Engineer: The target is an RNA 2',3'-cyclic phosphodiesterase from Gammaproteobacteria, and the site is a largely nonpolar helical surface with adjoining loops. The design is a 64-residue minibinder.

Target sequence: MELARFFLAIAPDELLRGQLASLCATLKPRFATEPWRWVASENYHLTLAFIGTVRRSDIARTAPRLALVMAGLEHFGYRLTRLGCFPDTRRPRAIAALPERQAALESWQVPLVAALEAGGIAVERRAFRAHLTLARWRGRQAPARPLEETIALQGVANAIVMYESRDGRYLPQFTLAAGRGANHAR

Starting binder: SELDKAYRWLKENGVKVDKSSIESLKESFLAGDVPMEEFQKIFDQMTPKQRNRFLRLFLKAVAS

Computed backbone of the complex, before any changes:
Amino acid sequence: MELARFFLAIAPDELLRGQLASLCATLKPRFATEPWRWVASENYHLTLAFIGTVRRSDIARTAPRLALVMAGLEHFGYRLTRLGCFPDTRRPRAIAALPERQAALESWQVPLVAALEAGGIAVERRAFRAHLTLARWRGRQAPARPLEETIALQGVANAIVMYESRDGRYLPQFTLAAGRGANHAR
Amino acid sequence: SELDKAYRWLKENGVKVDKSSIESLKESFLAGDVPMEEFQKIFDQMTPKQRNRFLRLFLKAVAS
């Protein structure tokens, strides 16, 4: 199995994962008449870089370079404050939880993408718009109703995961922890 | 060069490192053999903001 599909992401911690799963349980009845495919809670993630189809050996070789970047990065807390359609309500591809601000996520995303590209891994070029997908649209026509609601959930970014995407499942290949900066004890 | 800029920035910010060491780190990074201990010695002299800035400068130098 030489080629596979990969992406780099932050996974929610177990508390946030459970809270998102509970939120989805309250949402599903409201959308039961529309063809939404709800994401299993073990697949929740905030994508930092979409790589696509490459060789597994090429992905394995990214780990030392990504580890360098992660050693220089600091943990941060993030808030998911909106629930809405992504990319927008006119042509939604997803229902997503959206971060309050993405500047801290960009402080990770930018150097991680640079390290991937410096190591010869092409990253799909698109504007970084941080979101956590809860459901994907399967319909041929636009859904009838926009979704936009306020939520108040919190997570901590302390590691990245390289995922393989296969048959609707996300398989972690490696996990790299962030450094702790000046507040590291030992 | 972009590597010269990264080295100059390190010196201006009080980071103790030889220019030849930075050149060696670039070559090792390009070869995929990242000497984490050497990078950690550099990072330990920096604040989190400085580490982020250095990473950007270093990665730009690697890409150039």

How do they fit together?

Analyst: Every structure and outcome here is predicted from modeled complexes, not measured. Binder helices 2 and 3 and the loop between them cover the target from Pro64 to Gly72. Binder helix 4 reaches from target Glu74 across to the helix carrying Val110, Pro111 and Ala115.

Engineer: The first binder variant has p.Gln40Leu in helix 3 and p.Arg56Lys in helix 4. How does it fare?

Analyst: It is expected to hurt badly. Binder Gln40 only grazes target Ala71, while Arg56 rests on target Val110. The variant has no reliable pose, so its contacts can't explain the loss.

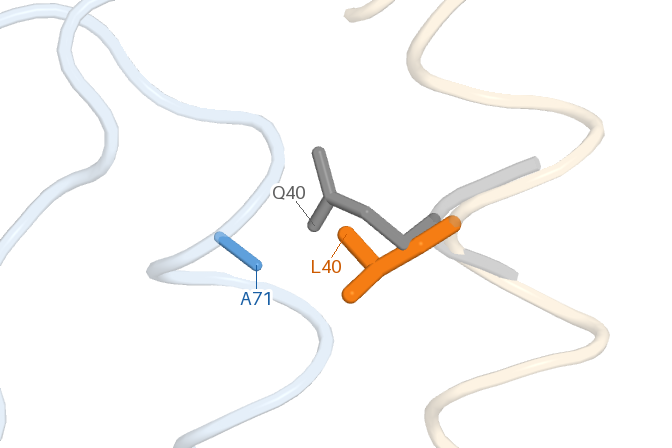
The p.Gln40Leu mutation on the earlier pose near target Ala71, with the old side chain gray, the new one orange and target residues blue. The close-ups each come from a single predicted structure, whose polar contacts are dashed; the discussion ignores those that don't recur across predictions.

Engineer: What about p.Phe39His in helix 3 with p.Arg56Leu?

Analyst: That pair is expected to help, and it becomes the working design. Binder His39 stays against target Leu68, while Leu56 keeps target Val110 and adds Pro111. Leucine plausibly suits that nonpolar patch better than charged arginine, though neither mutation is isolated. Binder Arg51 also gains a salt bridge to target Glu74.

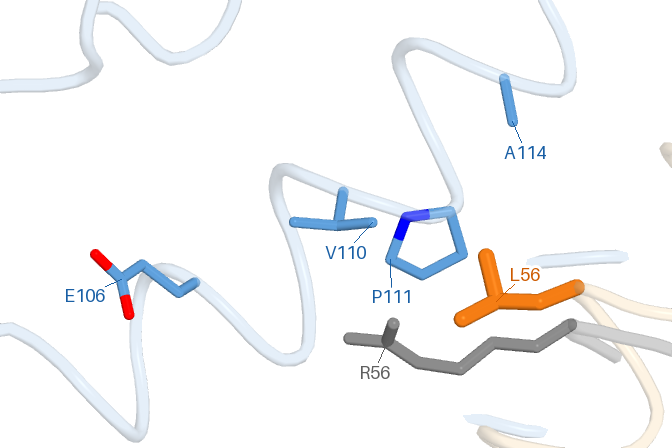
The p.Arg56Leu mutation beside target Val110, Pro111 and Ala114.

Engineer: From there, how do p.Leu56Phe and p.Phe58Arg do in helix 4?

Analyst: They are expected to hurt severely. Beforehand, binder Leu56 covers target Val110 and Pro111, and binder Phe58 meets target Leu68. Afterward, the binder's placement is uncertain. A charge beside Leu68 may be costly, as may the bulkier ring.

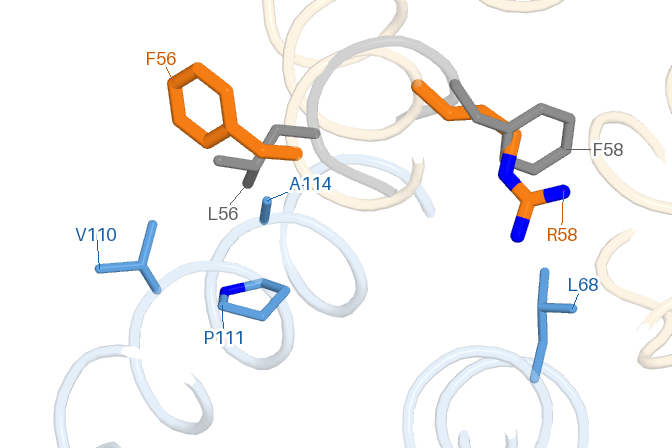
The p.Leu56Phe and p.Phe58Arg mutations on the earlier pose, with target Leu68, Val110 and Pro111.

Engineer: And p.Leu25Phe with p.Phe29Tyr, both in helix 2?

Analyst: These are expected to hurt a great deal. Binder position 25 goes from brushing target Leu68 to packing against it. Binder Tyr29 keeps the contacts with target Arg65 and Leu68 but loses Ala115 and Ala118, so it no longer bridges the target helices, which may contribute.

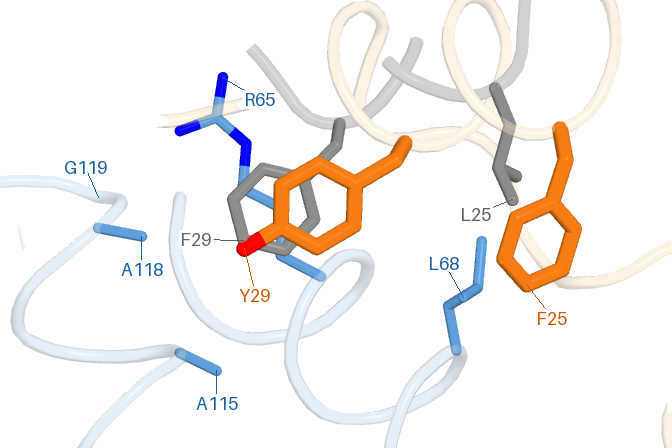
The p.Leu25Phe and p.Phe29Tyr mutations near target Arg65, Leu68, Ala115 and Ala118.

Engineer: What happens with p.Ala31Pro and p.Gly32Ser, where helix 2 runs into the loop?

Analyst: The combination is expected to hurt sharply. Both original residues lightly touch target Arg65, and no dependable complex emerges for the variant. Proline can disrupt a helix and glycine permits unusual turns, so backbone shape is a possible cause.

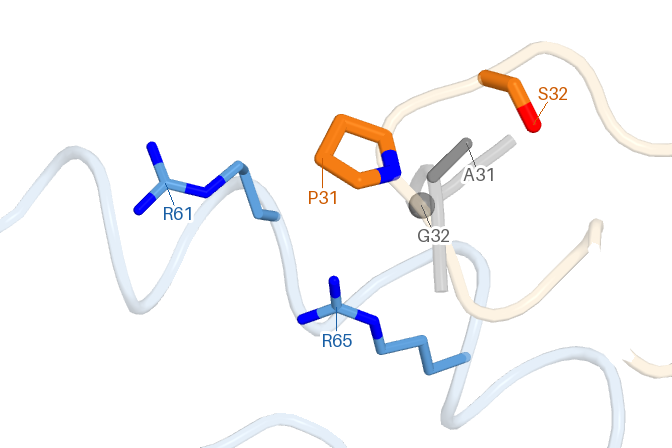
The p.Ala31Pro and p.Gly32Ser mutations on the earlier pose, near target Arg61 and Arg65.

Engineer: How about p.Phe29Gln alongside p.Phe43His in helix 3?

Analyst: It is expected to hurt greatly. Binder Phe29 spans target Arg65, Leu68, Ala115 and Ala118, while binder Phe43 covers target Leu68, Ala71 and Gly72. With polar replacements the binder can't be placed confidently, perhaps because that surface loses its hydrophobic cover.

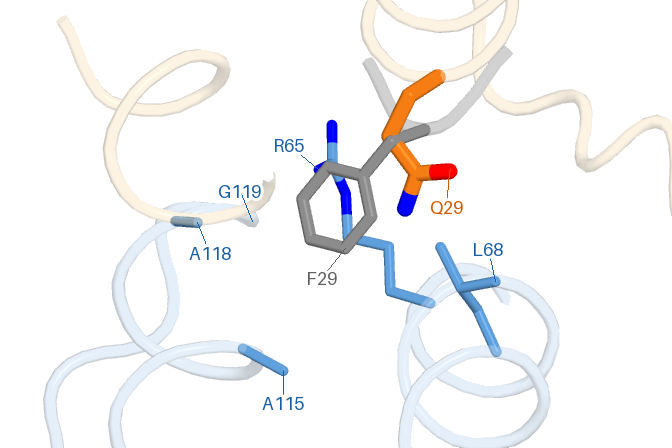
The p.Phe29Gln mutation with target Arg65, Leu68, Ala115 and Ala118.

Engineer: What of p.Leu59Asp and p.Ala63Tyr, toward the end of helix 4?

Analyst: They are expected to hurt heavily. Binder Leu59 sits on target Pro111, Ala114 and Ala115, and binder Ala63 on target Ala118. The variant's pose is unresolved. Aspartate would find no charged partner among those residues, and tyrosine may be too large.

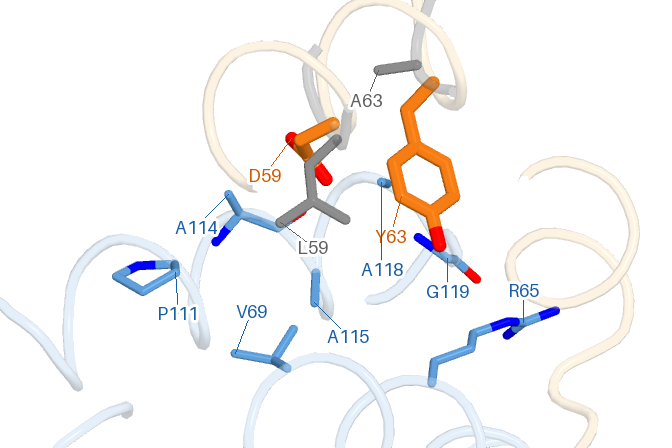
The p.Leu59Asp and p.Ala63Tyr mutations on the earlier pose, with target Pro111, Ala114, Ala115 and Ala118.

Engineer: Suppose p.Phe29Tyr comes with p.Leu59Phe?

Analyst: That too is expected to hurt badly. Binder Phe29 and Leu59 both contact target Ala115, so enlarging both might crowd that spot. There is no trustworthy new pose to confirm it.

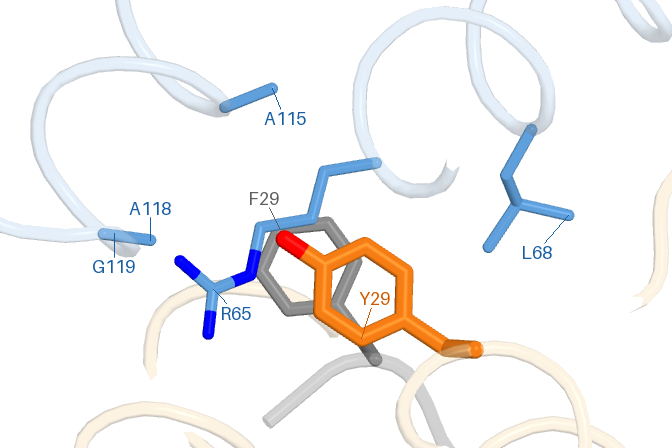
The p.Phe29Tyr mutation among target Arg65, Leu68, Ala115 and Ala118.

Engineer: And p.Asp33Val in the loop, paired with p.Phe58Met?

Analyst: The pair is expected to hurt by a wide margin. Binder Asp33 just skims target Pro64, and binder Phe58 leans on target Leu68. The new contacts are uncertain, so an altered loop and the missing ring are both only possible causes.

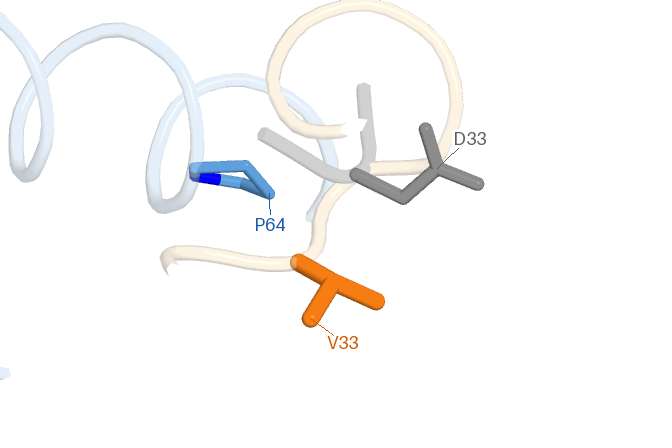
The p.Asp33Val mutation near target Pro64.

Engineer: What do p.Leu25Ile and p.Leu30Ile do in helix 2?

Analyst: They are expected to hurt, though less drastically. Binder residue 25 still grazes target Leu68, and residue 30 keeps its backbone hydrogen bond to target Arg65. Contact with target Ala118 passes from binder Ala63 to Val62. These small shifts don't explain the decline.

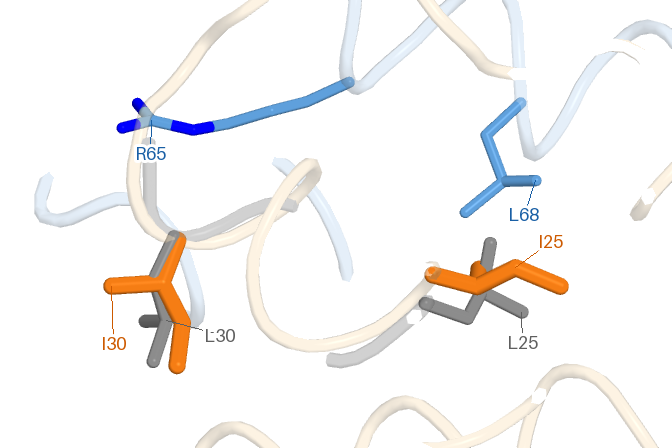
The p.Leu25Ile and p.Leu30Ile mutations beside target Arg65 and Leu68.

Engineer: What if p.Leu30Ile is paired with p.Asn52Ile in helix 4?

Analyst: This variant is expected to help, and both mutations enter the working design. Binder Asn52 sits only loosely near target Leu73, Ser107 and Pro111, whereas Ile52 packs against Leu73. Binder Ile30 retains the backbone bond. Since the previous variant also has Ile30, the new hydrophobic contact is the likelier source of the gain.

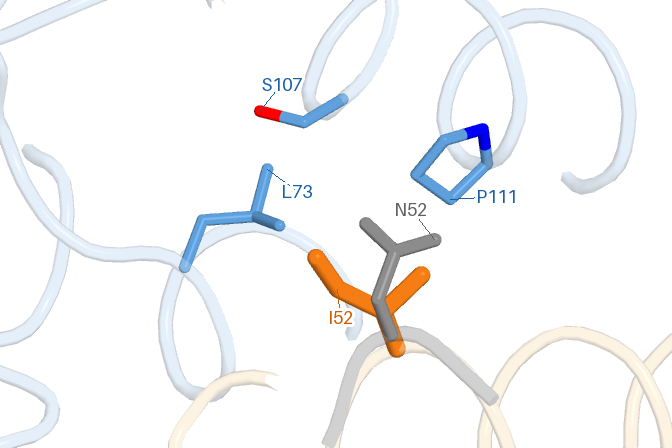
The p.Asn52Ile mutation with target Leu73, Ser107 and Pro111.

Engineer: Staying in helix 4, how do p.Pro48Lys and p.Ile52Leu fare?

Analyst: They are expected to hurt substantially. Binder Lys48 touches target Glu74 as the proline does, but Leu52 leaves target Leu73 for Ser107 and Pro111. Binder Arg51 gains a hydrogen bond to the backbone of target Gly72, yet also approaches target Arg180. Repulsion between those arginines and the loss of Leu73 could both matter.

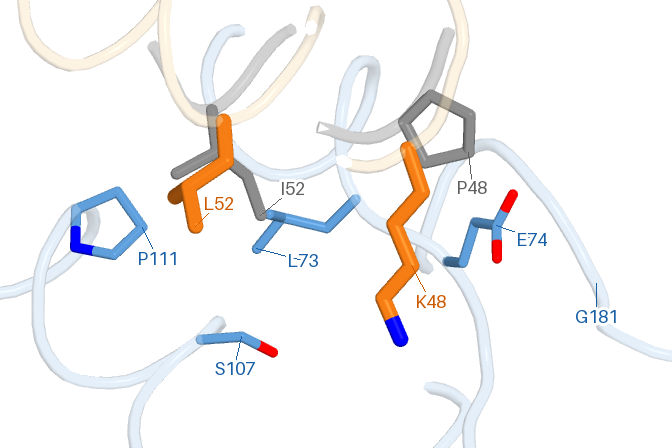
The p.Pro48Lys and p.Ile52Leu mutations near target Leu73, Glu74, Ser107 and Pro111.

Engineer: And p.Ser28Gly in helix 2 with p.Val34Ile in the loop?

Analyst: The expected effect is about neutral, so neither is kept. Binder position 28 has no lasting target contact either way, and Ile34 rests on target Leu68 just as valine does.

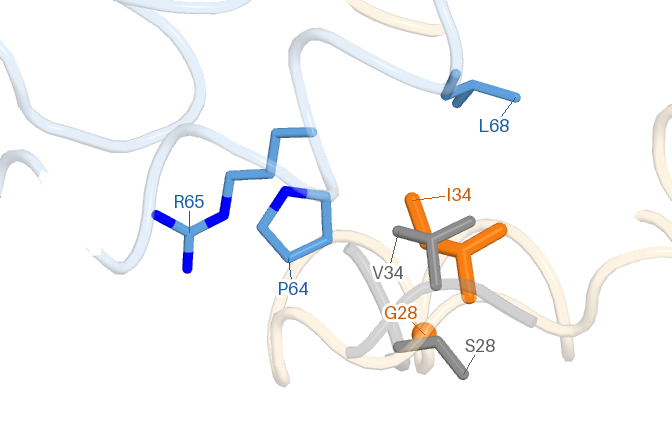
The p.Ser28Gly and p.Val34Ile mutations with target Pro64, Arg65 and Leu68.

Engineer: How about p.Gly32Tyr in the loop and p.Leu55Val in helix 4?

Analyst: Together they are expected to hurt severely. Binder Gly32 brushes target Arg61, Pro64 and Arg65, and binder Leu55 lies against target Val69. The variant finds no convincing pose. Tyrosine may strain the turn, or the shorter valine may fall short of Val69.

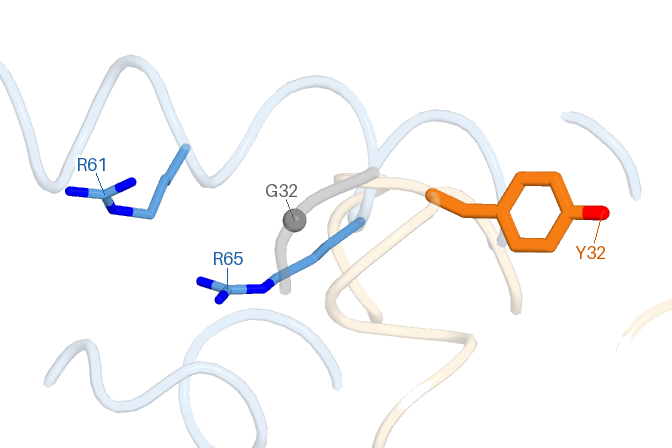
The p.Gly32Tyr mutation on the earlier pose, near target Arg61 and Arg65.

Engineer: What does p.Val34Ile do alongside p.Ser21Thr in helix 2?

Analyst: This pairing is expected to help, and the working design takes both. Binder Ile34 now reaches target Pro64 and Arg65 as well as Leu68, although some contacts lapse, including binder Phe58 on target Leu68. Binder position 21 stays off the interface. Because Ile34 with Gly28 is neutral, the partner mutation seems to matter: Thr21 may contribute indirectly, or Gly28 may cancel a benefit by loosening the helix.

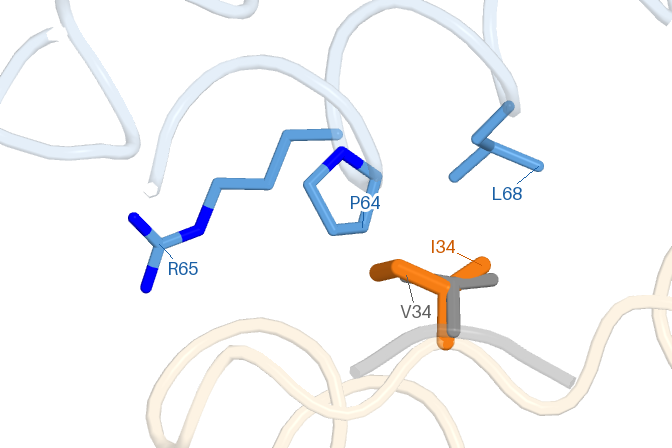
The p.Val34Ile mutation beside target Pro64, Arg65 and Leu68.

Engineer: On that design, what about p.Phe29Tyr with p.Phe43Leu?

Analyst: It is expected to hurt. Binder Tyr29 keeps the phenylalanine's contacts and adds a hydrogen bond to the backbone of target Ala115, while binder His39 gains one to the backbone of target Leu68. But binder position 43 loses target Leu68, keeping only Ala71 and Gly72. The new bonds may not make up for the lost packing.

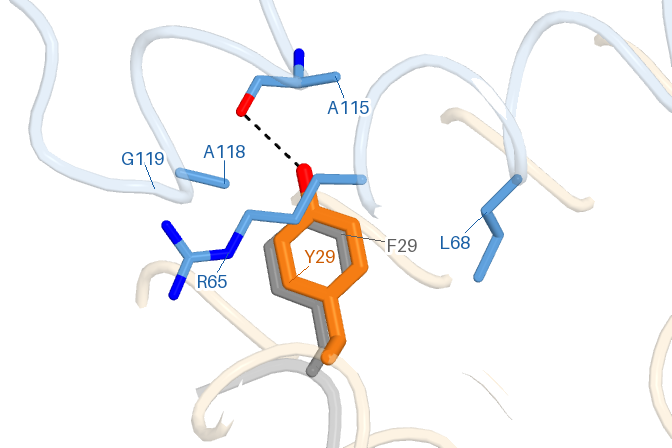
The p.Phe29Tyr mutation near target Arg65, Leu68, Ala115 and Ala118.

Engineer: And p.Leu55Trp with p.Leu59Phe?

Analyst: They are expected to hurt greatly. Both rings keep the leucines' contacts, with Trp55 adding target Pro111 and Phe59 adding target Val69. However, binder Asp44 loses its salt bridge to target Arg180, Ile52 loses target Leu73, and Leu56 loses target Pro111. The extra bulk probably shifts the binder out of place.

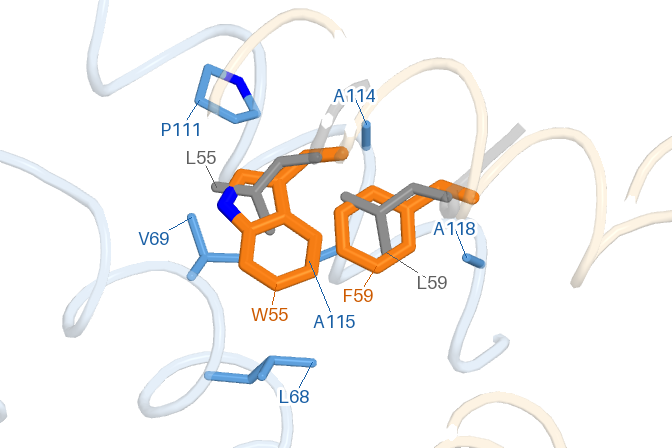
The p.Leu55Trp and p.Leu59Phe mutations with target Val69, Pro111, Ala114 and Ala115.

Engineer: Which design comes out best overall?

Analyst: The one carrying p.Ser21Thr, p.Leu30Ile, p.Val34Ile, p.Phe39His, p.Asn52Ile and p.Arg56Leu. Together these are expected to help greatly relative to the start, and the modeled interface is confident.

Final binder: SELDKAYRWLKENGVKVDKSTIESLKESFIAGDIPMEEHQKIFDQMTPKQRIRFLLLFLKAVAS

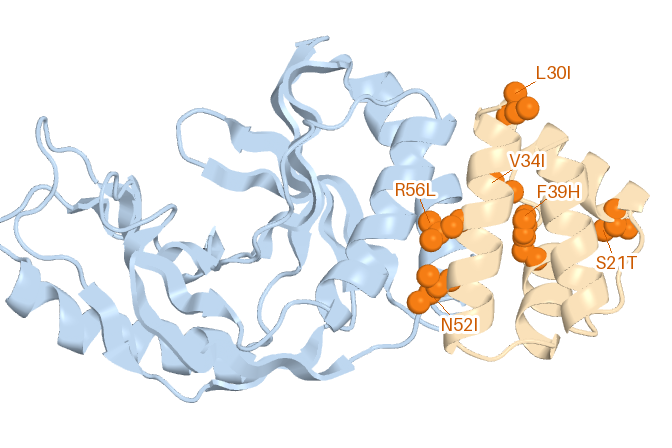
The whole final complex, with the target pale blue, the binder pale orange and side chains that differ from the start as orange spheres.

Engineer: So what does this target want from a binder?

Analyst: The predictions favor closely fitted hydrophobic cover, though paired mutations leave each position's role an inference. Around target Leu68, that means phenylalanines at binder positions 29 and 43 and isoleucine at 34, with histidine accepted at 39. The backbone at binder positions 29 and 30 hydrogen bonds to target Arg65, and binder Asp44 pairs with target Arg180.

Along binder helix 4, they favor medium aliphatic side chains: Ile52 on target Leu73, Leu55 on target Val69, Leu56 on target Val110 and Pro111, and Leu59 on target Ala114, Ala115 and Ala118. They disfavor variants with aromatic rings at binder positions 55, 56 or 59, charge at 58 or 59, more polar residues at 29 or 43, or replacements in the turn from 31 to 33.